User: How can a nanobody grip a patch of exposed aromatic rings with positive charges beside them? The target is a glutaredoxin-like protein.

Target sequence: MSTNRRILTKKTENISNFINNYHSDVINEVEESITNNRVVVVGMAYNPHVSKVNKVLGEQGVQFKYLEYGSYFSMWSQRLSIKMFTGFPTYPQVFVDGTLIGGCDDTIKELNEGTLFNDLKKK

Starting nanobody: QVQLQESGGGLVQPGGSLRLSCAASGSVSSIDAMGWYRQAPGKQRELVAAIVGDKPGPYADSVKGRFTISRDNAKNTVYLQMNSLKPEDTAVYYCTAVKEMLNLQYWGQGTQVTVSS

Here is the predicted structure of the unmutated complex.
């Protein structure tokens, strides 16, 4: 399902090129990870919501790839580039089969009430 | 929009102690983390200690076991207790605050700590 968030489309060619190349190595890593892994958690150090979602997924036996980009004190531009890419403004960002399902609370709700994790849980 | 005011710096003998304070005011409700950096003459500014919510961490390796960061929940104030001070700890200490969602980092004006006999 696509989003209807307003995105300014009239940009000069130079600015469009800058945006397209802004930390493209980080975006490539995220895209490769969500293509090659059924569950991906993108997070940052010392974030309690990242810690919680990783713990909950582990307790449910869900295999996942964790990508960590700095902390509250580093890698801010890389984390900004990921927010620009996904449109989601907080961490963690959790992906199941290439679909962004949200953050910590969204993931816990999906584990408890949804079906996306049904064949991923371990007894 | 966030103002940070440090206090507690000064001159102290090696082995002594100081307690730095940093009071945050202004739009403080969205601050995710606070901490302390220091900058010695001729060196780059380095992270010393941080606190996320009420949970301390990280600490620089050079200060582990000697420095303790803490927070007064009621006052939007963080503290750095500095024990067993060494001449190498001489620096200007800067309070910082981070709003991750906004990609903003705020700095205080700094407070001088001098450790010498």
């Amino acid at each position: 399902m696509s989003t209807n968030r307003r995105i300014l489309t009239k940009k000069t060619e130079n600015i469009s090129n800058f945006i397209n190349n802004y930390h493209s190595d980080v975006i490539n890593e995220v895209e490769e990870s969500i293509t090659n892994n059924r569950v991906v958690v993108v997070g940052m150090a010392y974030n309690p919501h990242v810690s919680k979602v990783n713990k909950v997924l582990g307790e449910q036996g869900v295999q996942f790839k964790y990508l960590e980009y700095g902390s509250y004190f580093s890698m801010w531009s890389q984390r900004l580039s990921i927010k620009m890419f996904t449109g989601f403004p907080t961490y963690p960002q959790v992906f199941v089969d290439g679909t962004l399902i949200g953050g910590c609370d969204d993931t816990i709700k999906e584990l408890n009430e949804g079906t996306l994790f049904n064949d991923l849980k371990k007894k | 929009q966030v103002q940070l005011q440090e206090s507690g710096g000064g001159l102290v003998q090696p082995g002594g102690s100081l307690r730095l304070s940093c009071a945050a005011s202004g739009s403080v409700s969205s601050i995710d983390a606070m901490g302390w950096y220091r900058q010695a003459p001729g060196k780059q500014r380095e992270l010393v200690a941080a606190i996320v919510g009420d949970k301390p961490g990280p600490y620089a390796d050079s200060v582990k076991g000697r420095f303790t960061i803490s927070r007064d929940n009621a006052k939007n104030t963080v503290y750095l207790q500095m024990n067993s001070l060494k001449p190498e700890d001489t620096a200007v200490y800067y309070c910082t605050a981070v709003k991750e969602m906004l990609n903003l980092q705020y700095w205080g004006q700094g407070t001088q700590v001098t450790v010498s006999s």

Reply: It has to cover greasy surface without stranding a charge away from water. At the start, the binder's Asp32, Ala33 and Val52 lie against the target's Tyr72, and its Tyr37, Leu47, Ala50 and Val98 against Phe73. Binder Glu100 pairs with the target's Arg79 and Lys83. Numbering runs sequentially along each chain, with no antibody scheme. All structures and binding effects here are computed, not measured.

User: Take M101A+Q105R, in the binder's CDR3. Met101 rests on the target's Pro89, and Gln105 on its Trp76. What happens?

Reply: The mutant comes out ahead in the prediction and becomes the parent sequence. Ala101 only grazes the target's Lys83, Pro89 and Thr90. Arg105 keeps the Trp76 contact, while binder Val98 loses it. Arginine's flat, charged tip may suit an indole ring, though either change could explain the gain.

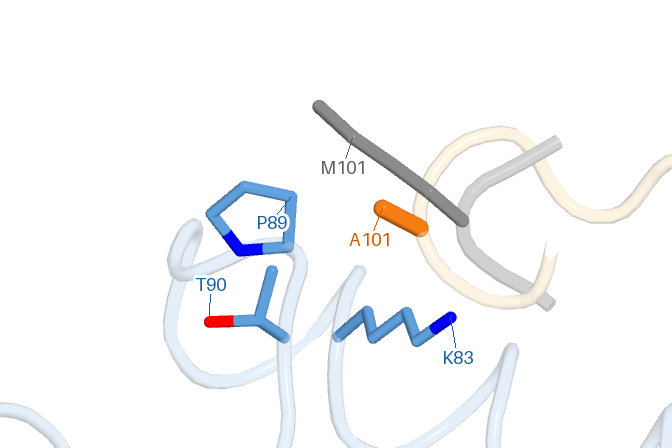
M101A near the target's Lys83, Pro89 and Thr90, with the old side chain gray, the new one orange and target residues blue. Here and below, any dashes link polar atoms that lie close in one sampled model; a bond that most other predictions lack is treated as absent in the text.

User: What about E100D+R105K? Besides its salt bridges, Glu100 touches the target's Met44 and Tyr72 and makes a backbone hydrogen bond to Lys83. Arg105 lies on Trp76.

Reply: It ranks worse, so the parent sequence stays. Asp100 and Lys105 keep the same partners, which leaves the drop unexplained by contacts. Aspartate's shorter reach or lysine's lack of a flat tip might give a poorer fit.

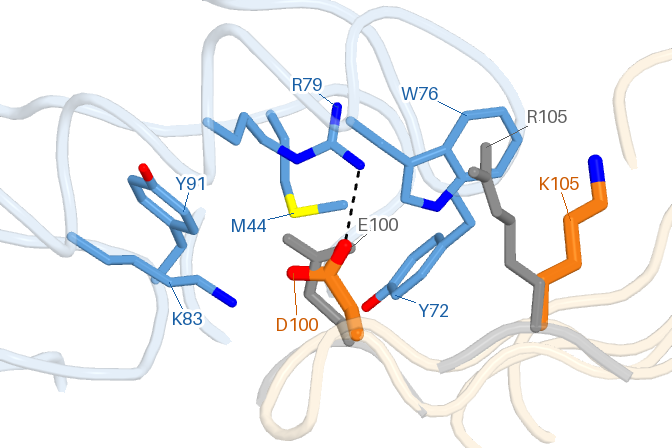
E100D+R105K with the target's Tyr72, Trp76, Arg79 and Lys83.

User: And E100S+R105Y, replacing that same salt-bridging glutamate and the arginine on Trp76?

Reply: The modelled interface deteriorates sharply, and both changes are dropped. No reliable bound arrangement emerges, so there are no new contacts to read. Serine is short and neutral, and losing the charge pairing with Arg79 and Lys83 is a plausible cause, though the tyrosine may contribute.

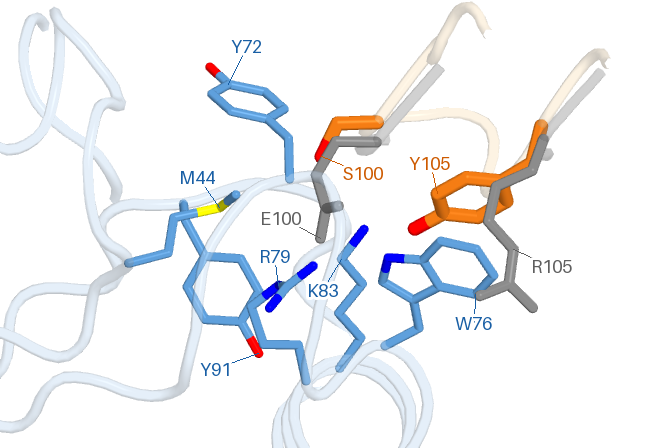
E100S+R105Y with the target's Tyr72, Trp76, Arg79 and Lys83.

User: How does P58N+R105K fare? Pro58, in CDR2, sits against the target's Tyr46 and Phe73, and Arg105 against Trp76.

Reply: This one falls behind the parent sequence in the prediction. Asn58 holds Tyr46 but not Phe73, and Lys105 has no stable partner. Binder Val52 picks up Tyr46, while Val98 shifts from Tyr72 to Trp76. Proline's rigid, nonpolar ring may fit the aromatic surface better than an amide, but the lost contact at 105 could matter as much.

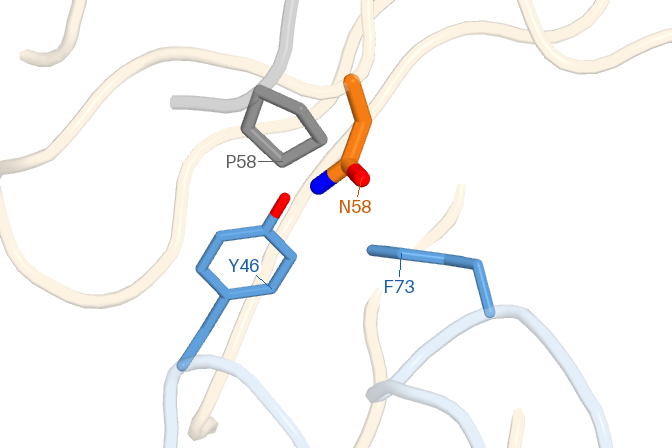
P58N beside the target's Tyr46 and Phe73.

User: Consider A33R+V98A. Ala33, in CDR1, touches the target's Tyr72 and Phe73, and Val98, in CDR3, touches Tyr72.

Reply: The pair is predicted to weaken binding greatly and is not kept. The nanobody has no dependable placement on the target. Arginine probably crowds a space that suits a methyl group, while trimming the valine removes nonpolar surface from the same aromatic patch.

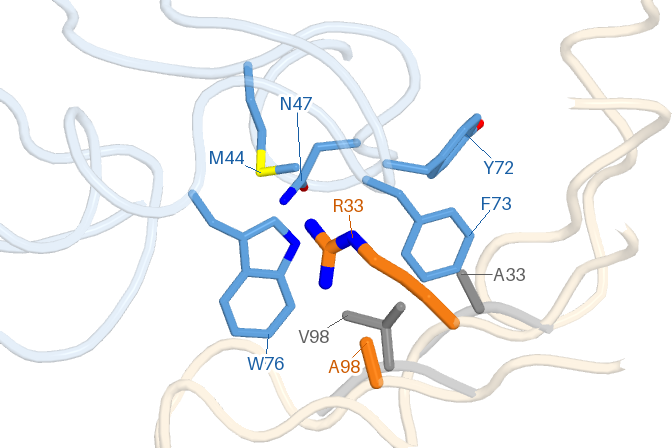
A33R+V98A around the target's Tyr72, Phe73 and Trp76.

User: What does V52Q+E100I do? Val52, in CDR2, leans on the target's Tyr72, and Glu100 bridges to Arg79 and Lys83.

Reply: It ranks far worse and is set aside. Again, the model cannot settle on a complex. Isoleucine offers grease but nothing to balance the target's positive charges, and glutamine puts a polar group where valine met a ring. Either could be costly.

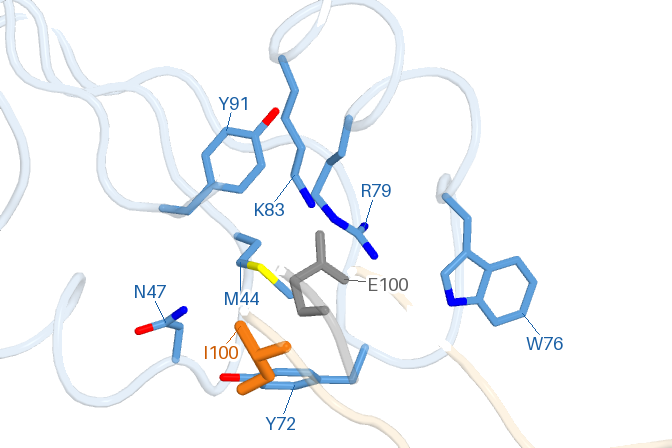
E100I, laid onto the earlier design's pose, with the target's Met44, Tyr72, Arg79 and Lys83.

User: Now S29F+M34Y, both in CDR1. Ser29 has no lasting contact with the target, and Met34 just brushes Phe73.

Reply: The modelled interface improves, and this mutant is the new parent sequence. Phe29 stays off the target and Tyr34 still only brushes Phe73, although binder Val52 gains a contact with Tyr46. Direct contacts explain little here. The rings might help shape the loop from within the nanobody.

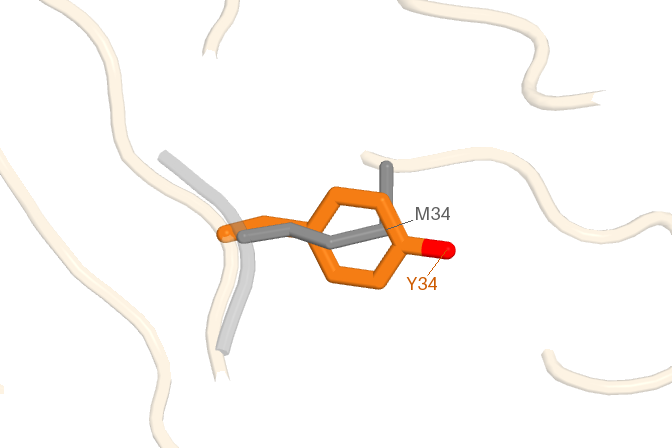
M34Y, with no target residue close enough to be drawn.

User: What of D32H+A50M? Asp32, in CDR1, lies against the target's Tyr72, and Ala50, in CDR2, against Phe73.

Reply: It comes out far behind in the prediction, leaving the parent sequence in place. Yet His32 keeps Tyr72, and Met50 reaches Tyr46 as well as Phe73. Binder Val98 gains Trp76 and Arg105 gains Phe73, while Val52 loses Tyr46. More touching need not mean a better fit: methionine may push the surfaces out of register, or Asp32's charge may be missed.

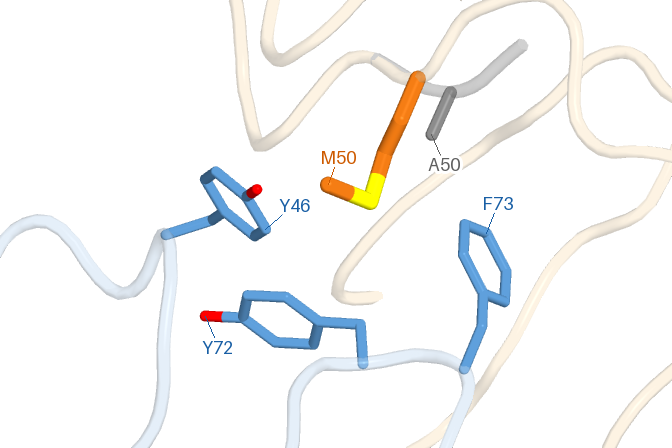
A50M among the target's Tyr46, Tyr72 and Phe73.

User: And S30G+R105Q? Ser30, in CDR1, makes no consistent target contact, and Arg105 rests on Trp76.

Reply: The mutant ranks worse, and neither change is retained. Gly30 remains off the target, Gln105 still meets Trp76, and binder Val98 now touches that ring too. Restoring the original glutamine may forfeit an attraction between a cation and the indole, but glycine could also loosen CDR1.

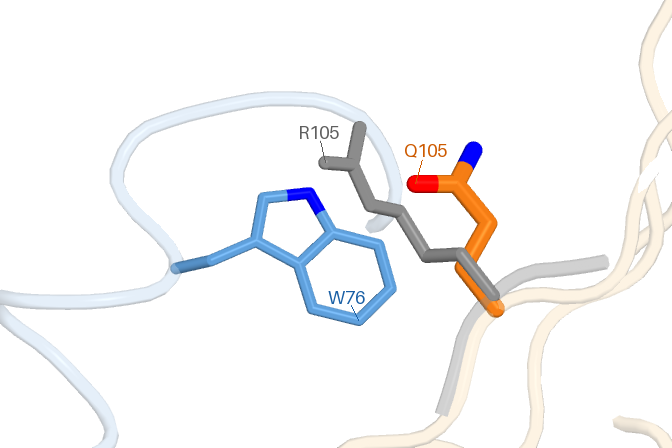
R105Q beside the target's Trp76.

User: What happens with G57L+K99D? Neither Gly57 in CDR2 nor Lys99 in CDR3 has a regular partner on the target.

Reply: Together they are predicted to strengthen binding, so both enter the parent sequence. Leu57 settles against the target's Tyr46, which binder Val52 gives up. A leucine can cover ring surface that glycine leaves bare. Asp99 makes no stable contact, though reversing its charge might help near Arg79 and Lys83, so the credit cannot be assigned.

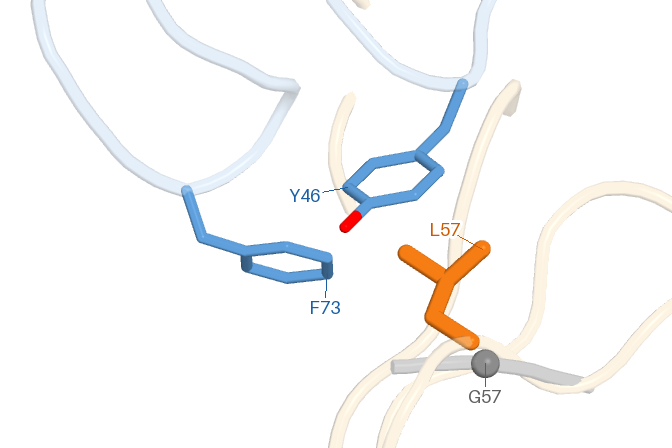
G57L with the target's Tyr46 and Phe73.

User: How about V52S+L104R? Val52 sits on the target's Tyr72, while Leu104, in CDR3, has no persistent contact.

Reply: The modelled interface deteriorates, and the parent sequence stands. Ser52 only skims Tyr46 and Tyr72, and Arg104 scarcely reaches Trp76. New contacts from binder Leu57 to Phe73 and Asn103 to Trp76 do not make up the difference. The likely cost is losing valine's nonpolar cover on Tyr72.

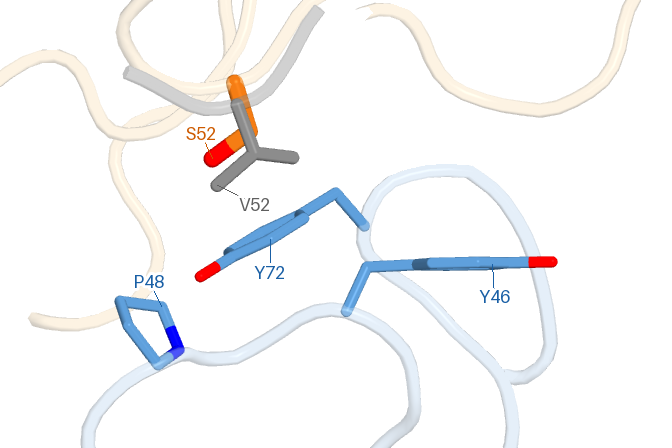
V52S near the target's Tyr46, Pro48 and Tyr72.

User: And V52S+D54M, which swaps the same valine on Tyr72 along with Asp54, a CDR2 residue that stays off the target?

Reply: It also ranks worse and is discarded. Ser52 again makes only glancing contact, Met54 finds no partner, and binder Glu100 loses its close packing against Arg79. A decline with different companion changes points toward the serine, although it never appears alone.

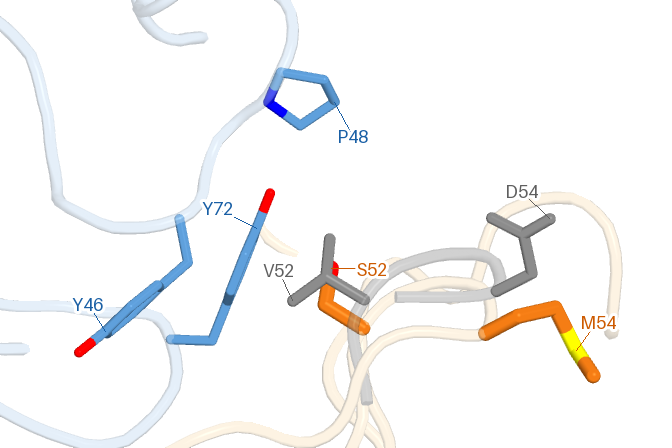
V52S+D54M with the target's Tyr46, Pro48 and Tyr72.

User: Take Y34R+R105K. Tyr34 lightly touches the target's Phe73, and Arg105 lies along Trp76.

Reply: The prediction puts it behind the parent sequence, which is kept. Arg34 and Lys105 have essentially the old contacts, so these give no explanation. Position 34 usually faces into a nanobody's core, where a charge would be awkward, and lysine may be a poorer partner for the indole.

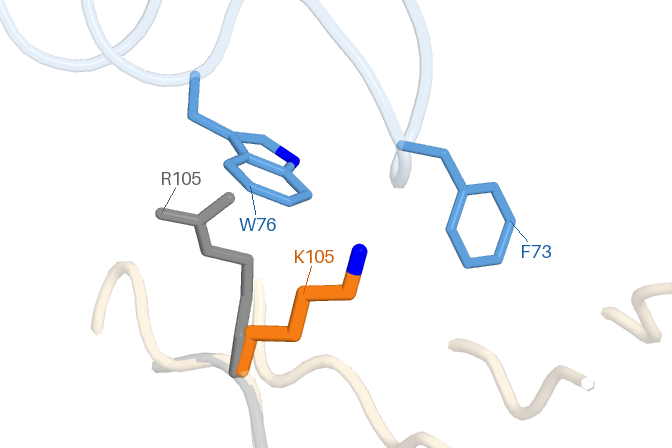
R105K near the target's Phe73 and Trp76.

User: What about E100K+R105K? Glu100 fits against the target's Met44, Tyr72 and Arg79 and forms salt bridges with Arg79 and Lys83. Arg105 meets Trp76.

Reply: This mutant ranks far worse and is not carried forward. No trustworthy docking is found. Lys100 would bring a positive charge toward Arg79 and Lys83, turning attraction into repulsion. Since other mutants with Lys105 keep a bound arrangement, position 100 is the likelier cause.

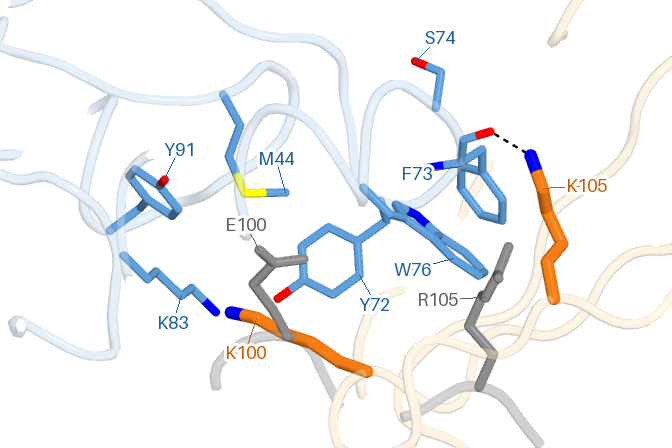
E100K+R105K with the target's Met44, Tyr72, Trp76 and Lys83.

User: Then G35E+R105V? Gly35, at the end of CDR1, is in faint contact with the target's Phe73, and Arg105 is on Trp76.

Reply: The modelled interface deteriorates badly, so the parent sequence remains. Val105 still touches Trp76, and Glu35 grazes Tyr72 and Phe73, but binder Ala33, Ala50 and Val98 all lose their hold on Phe73. This suggests that glycine leaves room for that ring and a charged side chain displaces it.

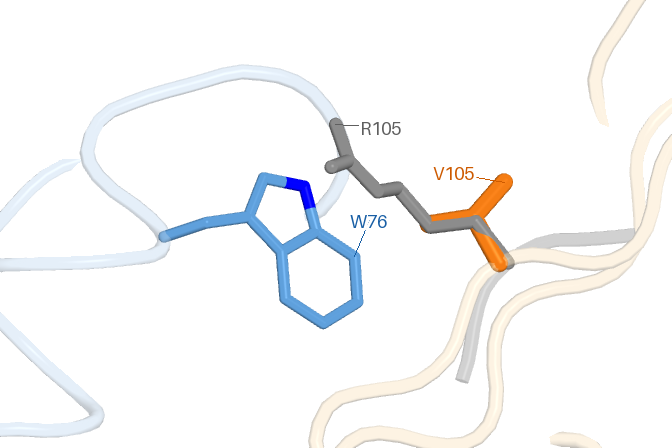
R105V beside the target's Trp76.

User: How does A33W+R105L do? Ala33 is tucked against the target's Tyr72 and Phe73, and Arg105 against Trp76.

Reply: It is predicted to weaken binding substantially and is left out. The complex is too uncertain to show contacts. Tryptophan might seem a natural match for aromatic neighbors, but, like arginine at 33, it is probably too large. Leucine at 105 may add to the loss.

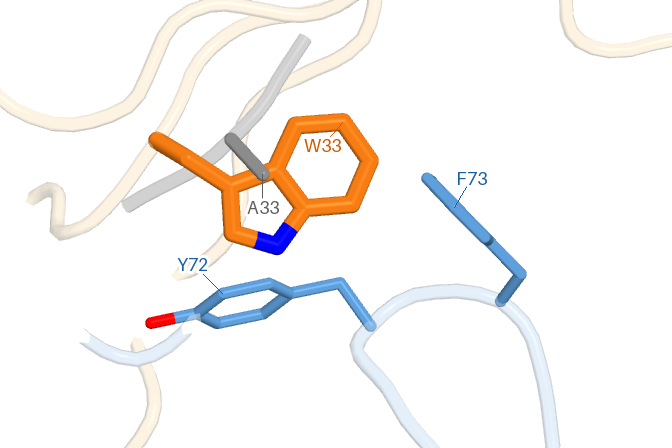
A33W with the target's Tyr72 and Phe73.

User: And A50V+N103D? Ala50 touches the target's Phe73, and Asn103, in CDR3, hydrogen-bonds to Lys83.

Reply: The mutant comes out well behind in the prediction and is not adopted. Val50 stays on Phe73, but Asp103 loses the hydrogen bond and merely grazes the target's Leu80, forming no salt bridge with Lys83. Binder Glu100 also packs less closely against Arg79. The polar network may be disturbed, or the branched valine may crowd Phe73.

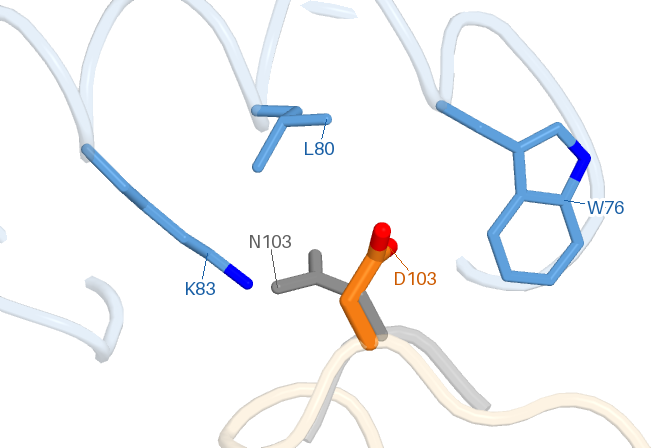
N103D near the target's Trp76, Leu80 and Lys83.

User: Which design is best overall, and what does this target want?

Reply: The best carries S29F+M34Y+G57L+K99D+M101A+Q105R. It ranks far better than the start, with moderate confidence in its predicted interface.

Final nanobody: QVQLQESGGGLVQPGGSLRLSCAASGSVFSIDAYGWYRQAPGKQRELVAAIVGDKPLPYADSVKGRFTISRDNAKNTVYLQMNSLKPEDTAVYYCTAVDEALNLRYWGQGTQVTVSS

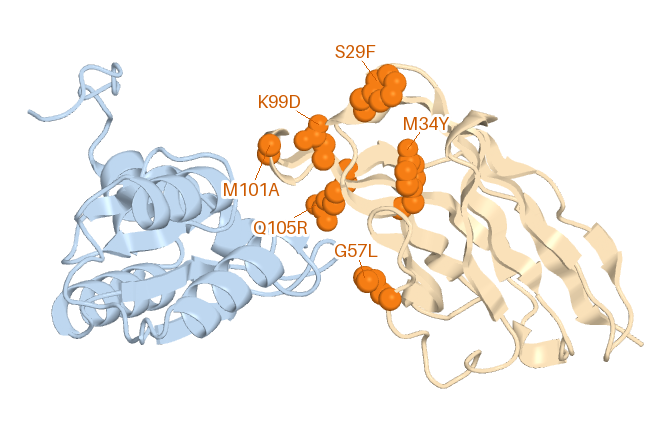
The whole final complex, with the target pale blue, the binder pale orange and side chains that differ from the start as orange spheres.

Because the changes come in pairs, preferences at single positions are inferences. The predictions favor a close, largely nonpolar cradle for the target's Tyr72 and Phe73. That means small residues at binder positions 33, 35 and 50 and valines at 52 and 98, with Asp32, Tyr37, Leu47 and Thr96 completing the surface. Leu57 and Pro58 cover the target's Tyr46.

On the charged side, they favor binder Glu100 reaching the target's Arg79 and Lys83, Asn103 hydrogen-bonding to Lys83, and Arg105 against Trp76. The predictions argue against adding bulk or charge inside the cradle, putting a polar residue at 52, and above all removing or reversing the negative charge at 100.